The target was a bacterial ester cyclase.

Target sequence: MTDHRQRTQDINDRTYAAWNAHDPDAVAAVFAEDAVVREIGSPIESHGRAAVRARAVALLTAFPDFHLERVELIIDGDRHADRWILTGTHQGELFGIPPTGRRVRIEGATFTRMGPDGLVAEDVHLSDLAGLMAQLSG

Starting minibinder: MIYMILLFMLSQITATVFANYPDASLDELLEKILKYFKKLLKMYGLLDLYEEIKKEAKKEAKKAKNREELKKMAKEVAKKAVKKYEKEMEAQ

Predicted structure:
């Protein structure tokens, strides 16, 4: 009973550690096999661990110095929400956009639902896309 | 600003479609790109632009010889349509 909050905290800690270790396999491993990752403002979803891994590879390739800072974490049962800051230098292709060499600092939030297996079943990201575009453009 | 976001998202749509459908014909790729782009326009309250974009994209896609040309043509069609829309809104 009292362990549910700690398990959620542990999974969230693993997620940040995996991203900051630049380890796409570790990122994918926190997700359930049939997990879904959605982004507000994008019609594109990632379905399943393979798609989650591919998304991680794409982001870590675009930003070889990718860093994710957790600003706040709120836990409510099998759901949690965190606010984060993403920093990196755009040194690789980002979804067809050639590298600009520009450094970005993007704030965002993620709403997460845990599955019965204790892994992430769904992530919904809300990212500062306008900020990203402005920073990449100059 | 919305114009820049739409073009960025179109680039993401195109890259995703190409990755997910490695054996698809250019016509099949275009149909999938248009389906996602329609959803994108709806999300941003710009669905009124879709029919013009679809018509021009199909016309221009007949000229594309490979995936890179298709990507370039899709981007240019969307760019033109959004700029025209912005100009029309300023005139009102």
């Amino acid at each position: 009973m009292t362990d549910h909050r700690q398990r959620t905290q542990d999974i969230n800690d693993r997620t940040y550690a995996a991203w900051n270790a630049h380890d796409p396999d570790a990122v994918a491993a926190v997700f359930a096999e049939d997990a879904v990752v959605r982004e507000i403002g994008s019609p594109i979803e990632s379905h399943g661990r393979a798609a989650v891994r591919a998304r991680a590879v794409a982001l870590l390739t675009a930003f070889p110095d990718f860093h994710l800072e957790r600003v706040e974490l709120i836990i409510d049962g099998d759901r949690h929400a965190d606010r984060w800051i993403l920093t990196g230098t755009h040194q690789g292709e980002l979804f067809g956009i050639p590298p600009t060499g520009r450094r970005v600092r993007i704030e965002g939030a993620t709403f997460t639902r845990m599955g019965p297996d204790g892994l992430v079943a769904e992530d919904v990201h809300l990212s500062d896309l306008a900020g990203l575009m402005a920073q990449l453009s100059g | 600003m919305i114009y820049m976001i739409l073009l960025f998202m179109l680039s993401q749509i195109t890259a995703t479609v190409f990755a997910n459908y490695p054996d698809a014909s250019l016509d099949e790729l275009l149909e999938k790109i248009l389906k996602y782009f329609k959803k994108l326009l709806k999300m941003y309250g710009l669905l009124d632009l879709y029919e013009e974009i679809k018509k021009e994209a199909k016309k221009e896609a007949k000229k594309a010889k490979n995936r890179e040309e298709l990507k370039k043509m899709a981007k240019e069609v969307a760019k033109k349509a959004v700029k025209k829309y912005e100009k029309e809104m300023e005139a009102q």

Every structure and outcome described here was computed, not measured.

The first step put leucine in place of Ile13, on the binder's first helix, and predicted binding fell relative to the reference, the best design so far. Isoleucine had rested against target Pro43 and Ile44. The variant could not be placed reliably, so its contacts offered no explanation.

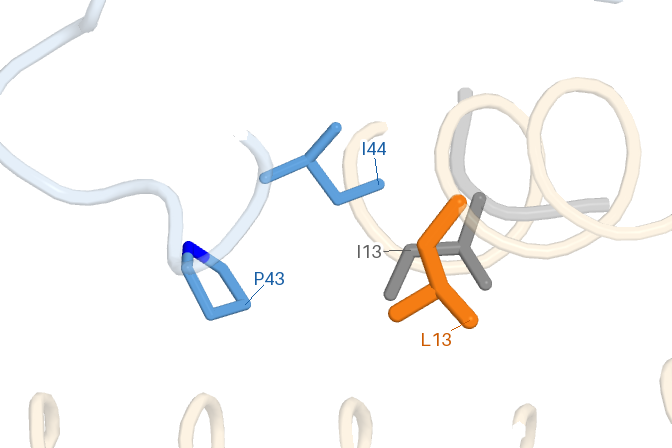
Leucine in place of Ile13 near target Pro43 and Ile44, with the old side chain gray, the new orange and target residues blue. The close-ups each come from a single predicted structure, whose polar contacts are dashed; the description keeps to bonds found in a majority of the models.

Next came tyrosine in place of Ala15, also on helix 1. Predicted affinity rose, and this became the reference. Both residues touched target Phe95, but the aromatic ring presumably covered more of it than a methyl group could.

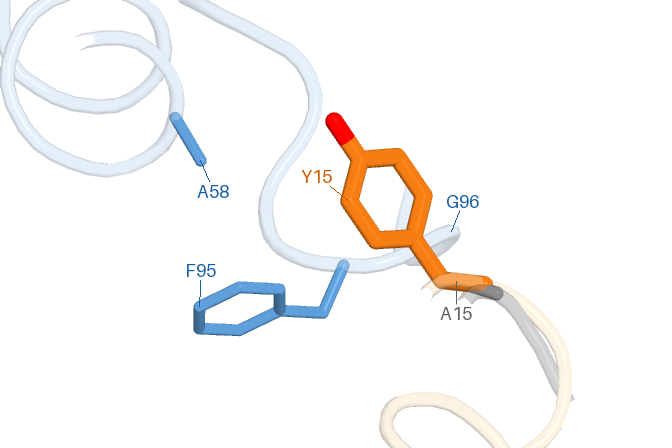
Tyrosine in place of Ala15, with target Ala58, Phe95 and Gly96.

Phenylalanine in place of Lys39, on helix 2, was predicted to be very detrimental. Lysine had lain against target Pro43, and the variant had no dependable binding mode. A rigid ring may have fitted poorly where a flexible, charged chain had served.

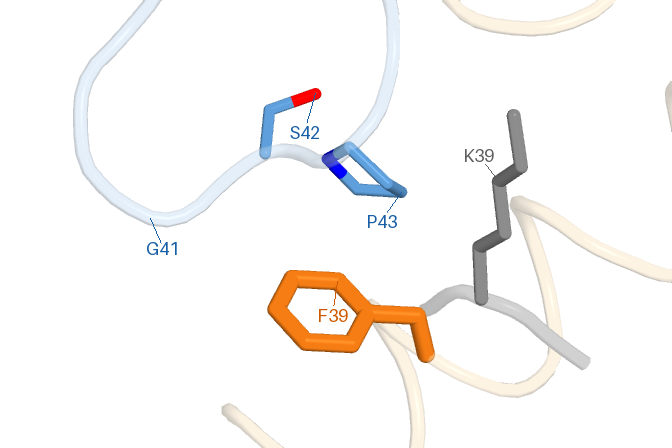
Phenylalanine in place of Lys39, with target Gly41, Ser42 and Pro43.

The prediction for isoleucine in place of Phe8, on helix 1, was, in short, far worse. The ring had reached a hydrophobic cluster of target Leu94, Ile97, Leu129 and Met133, whereas isoleucine kept only Met133. Hydrophobicity without the ring's reach was apparently insufficient.

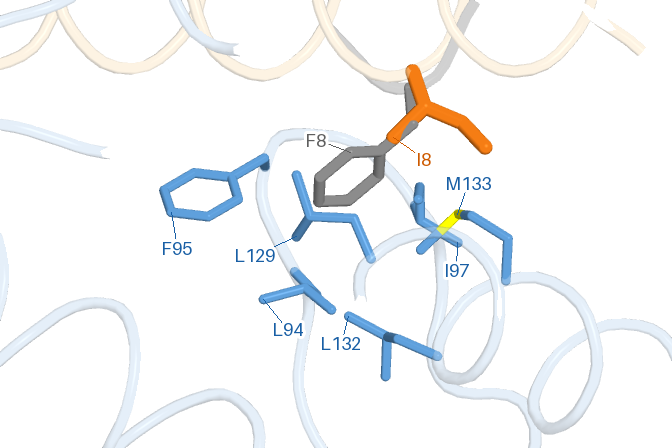
Isoleucine in place of Phe8, with target Leu94, Ile97, Leu129 and Met133.

Threonine in place of Phe8 sharply worsened modelled binding. Of the same target cluster it touched only Ile97, probably being too small and polar for that greasy surface.

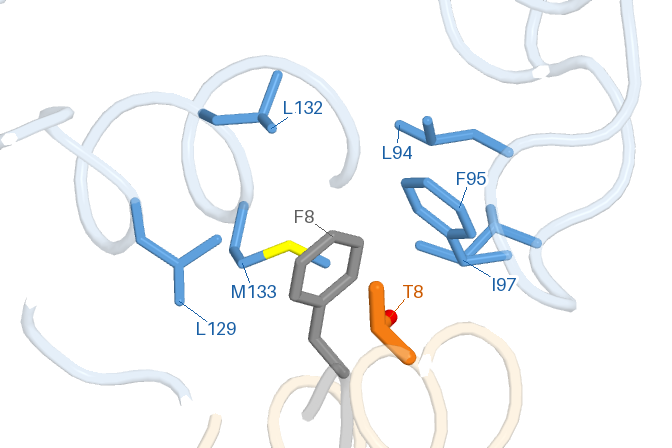
Threonine in place of Phe8, with target Leu94, Ile97, Leu129 and Met133.

With phenylalanine in place of Leu40, on helix 2, the predicted advantage went to the reference. Either side chain met target Pro43, but binder Ser11 lost its hydrogen bond to the backbone of target Phe95, while binder Ile5 picked up target Met133. The extra bulk may have shifted the binder's seating.

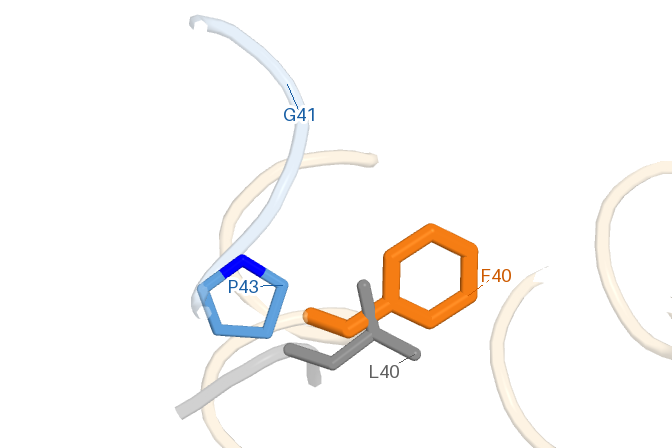
Phenylalanine in place of Leu40, with target Gly41 and Pro43.

Asparagine in place of Phe8 was examined together with lysine in place of Tyr36, and the result was a large predicted loss. The pair removed one ring from the target's hydrophobic cluster and another, on helix 2, from target Pro43 and Ile44. No trustworthy complex emerged, and the damage could not be apportioned.

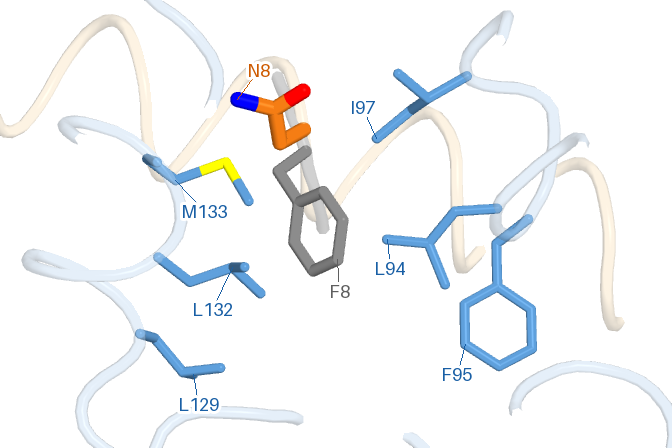
Asparagine in place of Phe8, with target Leu94, Ile97, Leu129 and Met133.

Leucine in place of Ile13 came up again, now alongside Tyr15, and lowered the expected affinity. Leucine retained target Pro43 and Ile44. Binder Asn20 gained a hydrogen bond to the backbone of target Glu45, and binder Met43 left target Ser42. These exchanges did not clearly explain the loss, though isoleucine's β-branched shape may have suited this loop better.

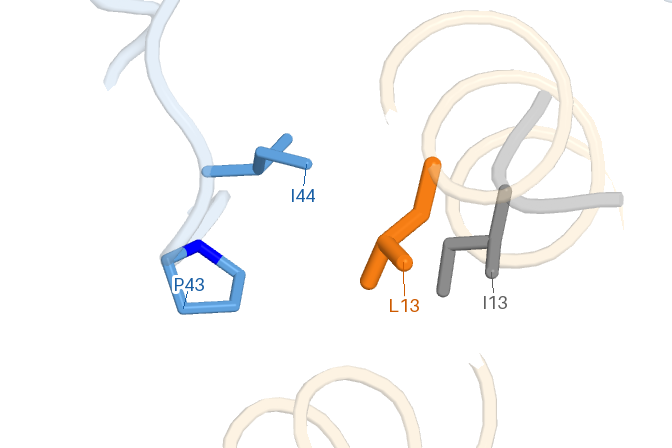
Leucine in place of Ile13, with target Pro43 and Ile44.

Glutamate in place of Ile5, early in helix 1, was computed to be beneficial and was kept. Isoleucine had touched target Leu129 and Ala130, while glutamate lay against Met133. Binder Met4 and Ser11 gained contacts with target Ile97 and Phe95, respectively, and binder Tyr15 hydrogen-bonded to the backbone of target Ala54, although some packing on target Ser42 and Pro43 disappeared. Glutamate can pack through its methylenes while leaving its charge solvated, which perhaps let the helix settle differently.

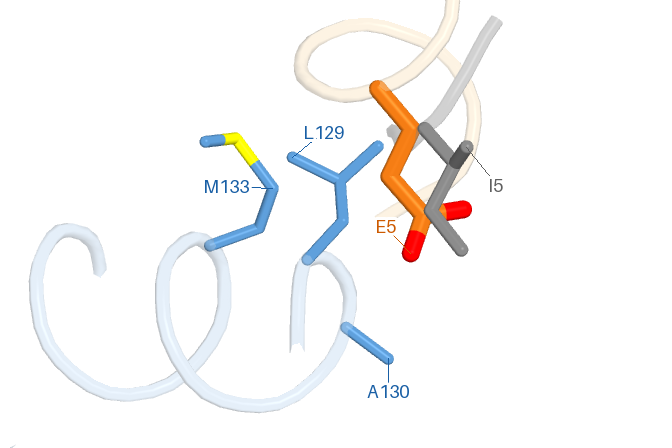
Glutamate in place of Ile5, with target Leu129, Ala130 and Met133.

For leucine in place of Thr16 with methionine in place of Ala19, farther along helix 1, the prediction in a word was worse. Position 16 kept target Ile44 but lost Ser46, and position 19 moved from target Ala51 to Ala54. The contacts just gained by binder Met4, Ser11 and Tyr15 vanished, suggesting that the bulkier pair displaced the helix.

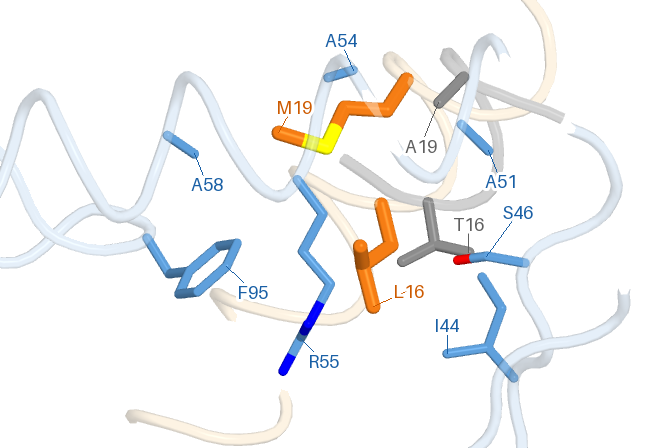
Leucine and methionine in place of Thr16 and Ala19, with target Ile44, Ser46, Ala51 and Ala54.

Tryptophan in place of Tyr36 weakened modelled binding. The indole kept target Pro43 and Ile44 and added Glu45, but binder Ile13 lost its hold on Pro43. Despite further new contacts along this target loop, the larger ring may have crowded a useful neighbour.

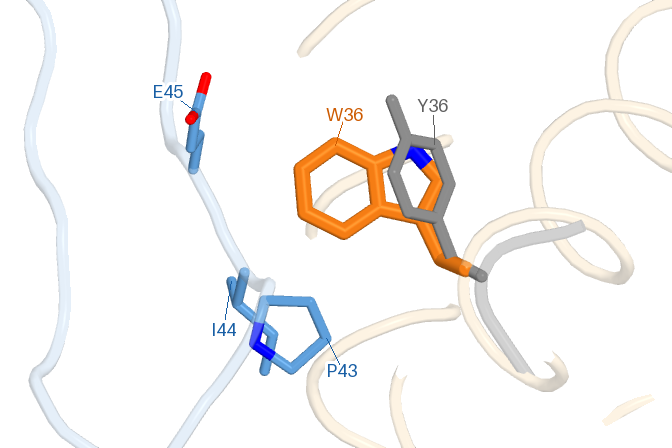
Tryptophan in place of Tyr36, with target Pro43, Ile44 and Glu45.

Arginine in place of Met9, on helix 1, had the predicted advantage over the reference and replaced it. Methionine had touched only target Leu129. Arginine kept that contact, formed a salt bridge with target Glu39, and both packed against target Gly41 and hydrogen-bonded to its backbone. Binder Gln12 also gained a hydrogen bond to Glu39. A long chain with a polar tip seemed to suit this boundary between nonpolar and polar surface.

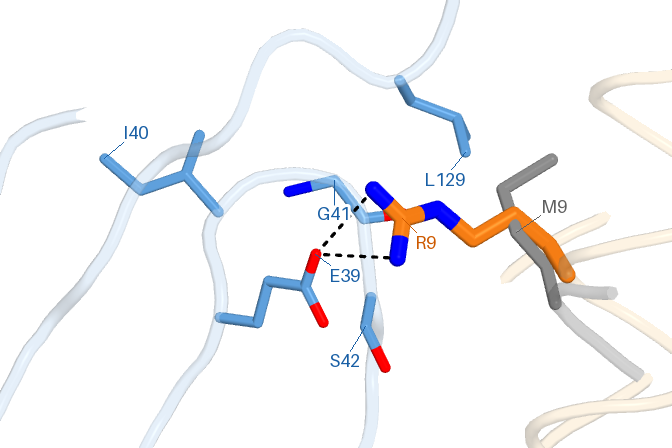
Arginine in place of Met9, with target Glu39, Gly41 and Leu129.

Glutamine in place of Arg9 was examined next and gave approximate parity in predicted binding, so arginine stayed. Glutamine held target Leu129 but gave up Glu39 and Gly41, while binder Met4, Phe8 and Ser11 gained packing on target Ile97, Leu132 and Phe95, respectively. That may have compensated, and the salt bridge appeared dispensable.

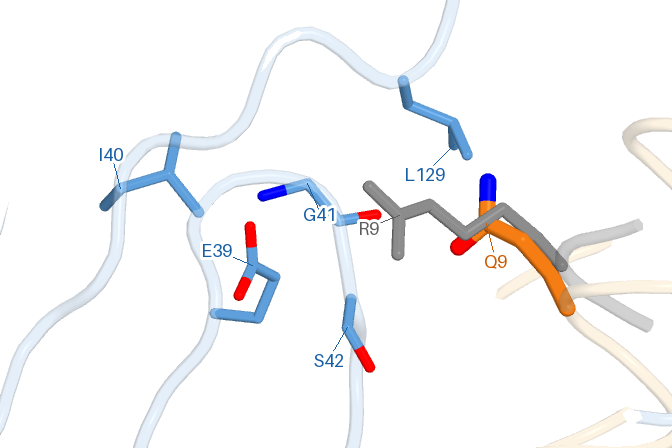
Glutamine in place of Arg9, with target Glu39, Gly41 and Leu129.

Then came aspartate in place of Arg9 with glutamate in place of Thr16, and predicted affinity dropped steeply. Aspartate only grazed target Leu129 and lost arginine's polar bonds, while binder Tyr15 came away from target Glu93 and Gly96. Binder Glu16 kept target Ile44 and added a hydrogen bond to Ser46. A short acid near target Glu39 was a plausible liability, but neither substitution was tested alone.

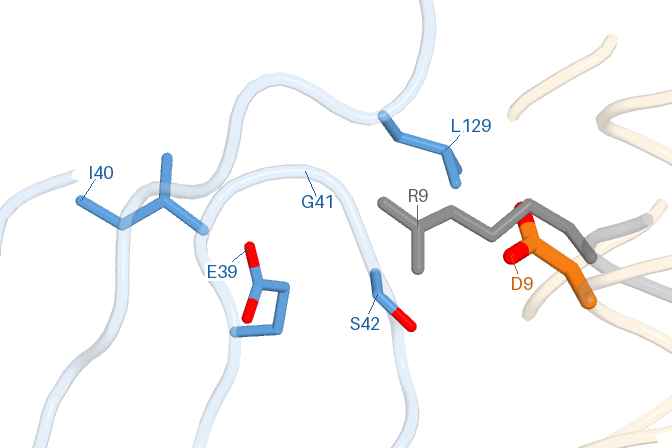
Aspartate in place of Arg9, with target Glu39, Gly41 and Leu129.

Tryptophan in place of Gln12 with lysine in place of Asn20, both on helix 1, was expected to harm binding greatly. Tryptophan kept target Phe95 and reached Arg55 but lost the hydrogen bond to Glu39, and position 20 moved from target Ala51 to His47. Binder Arg9 lost its salt bridge and binder Glu5 its hydrogen bond to the backbone of target Ala130, as though the pair had disturbed the whole helix.

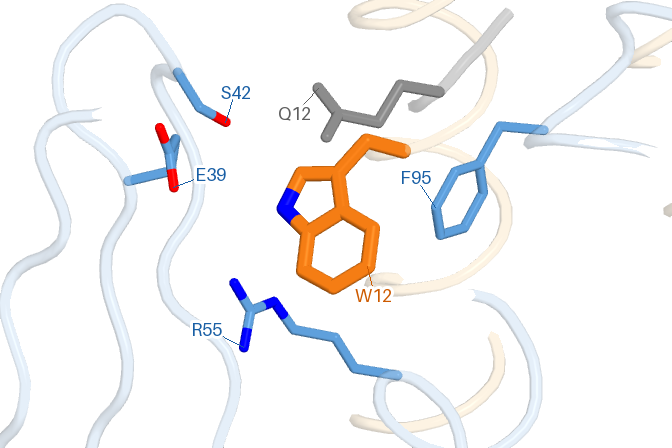
Tryptophan in place of Gln12, with target Glu39, Arg55 and Phe95.

Alanine in place of Arg9 with glutamate in place of Ala19 was, simply put, worse in the prediction. Binder Ala9 made no consistent contact, and binder Glu5 slid from target Leu129 and Ala130 to Met133. Glutamate at position 19 met target Ala51 and Ala54, where alanine had only brushed Ala54. Lost reach at position 9 could explain the result, though the new acid may have contributed.

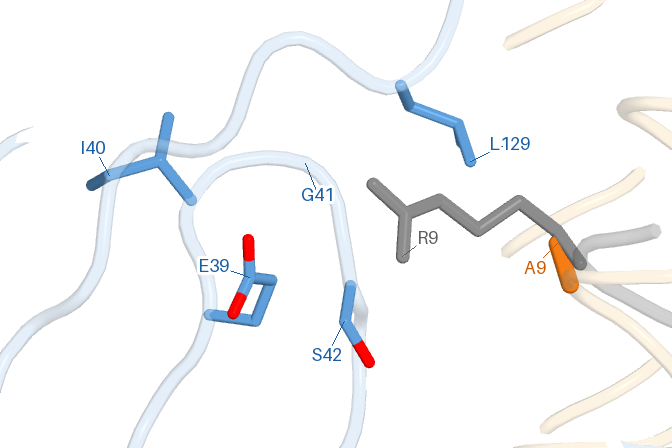
Alanine in place of Arg9, with target Glu39, Gly41 and Leu129.

Glutamate in place of Gln12 with tyrosine in place of Lys75, on helix 4, improved modelled binding, and both were kept. Glutamate stayed on target Phe95 and formed a salt bridge with target Arg55, despite lying near the like charge of target Glu39. Tyrosine traded lysine's hydrogen bond to the backbone of target Gly96 for packing across both Gly96 and Ile97. Binder Arg9 lost its bonds to target Glu39 and Gly41 but gained contact with Ser42. The new ion pair, the broader aromatic contact or both may have outweighed those costs.

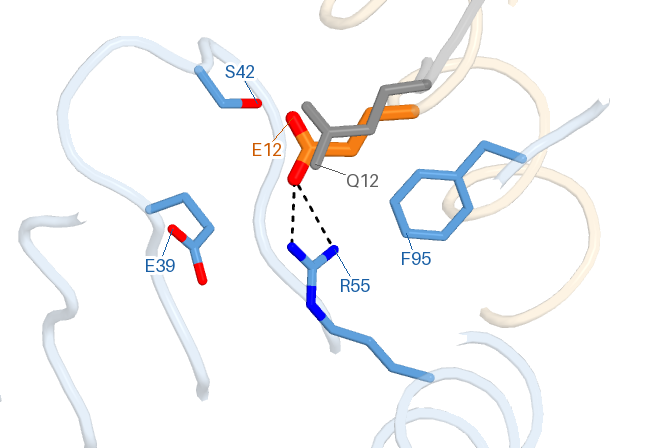
Glutamate in place of Gln12, with target Glu39, Arg55 and Phe95.

That design, carrying Glu5, Arg9, Glu12, Tyr15 and Tyr75, was the best overall. Its interface was modelled with confidence, and it was predicted to bind far better than the start.

Final sequence: MIYMELLFRLSEITYTVFANYPDASLDELLEKILKYFKKLLKMYGLLDLYEEIKKEAKKEAKKAKNREELKKMAYEVAKKAVKKYEKEMEAQ

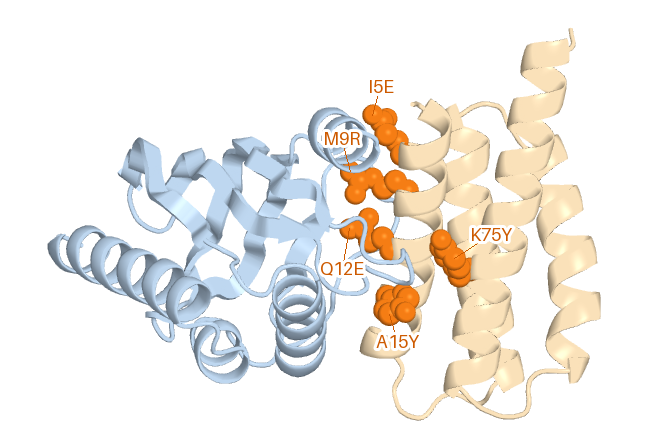
The final complex, with the target pale blue, the binder pale orange and side chains that differ from the start as orange spheres.

The predictions favored a first helix anchored by aromatic residues, with Phe8 spanning target Leu94, Phe95, Ile97, Leu129 and Met133, and Tyr15 against target Phe95 and Gly96. Around these they favored long polar side chains: glutamate at binder position 5, beside target Ala130 and Met133, and arginine or glutamine at position 9, against target Leu129. Binder Glu12, facing target Arg55, and binder Tyr75, over target Gly96 and Ile97, were supported only as a pair. On the target's Pro43 and Ile44 loop, the binder's original Ile13, Tyr36, Lys39 and Leu40 were preferred to every replacement tried.

The predictions argued against shrinking binder Phe8, changing the branching at position 13, or pressing larger rings onto that loop. They also disfavored short residues at position 9 and added bulk at 12, 16 and 19, though only in paired substitutions.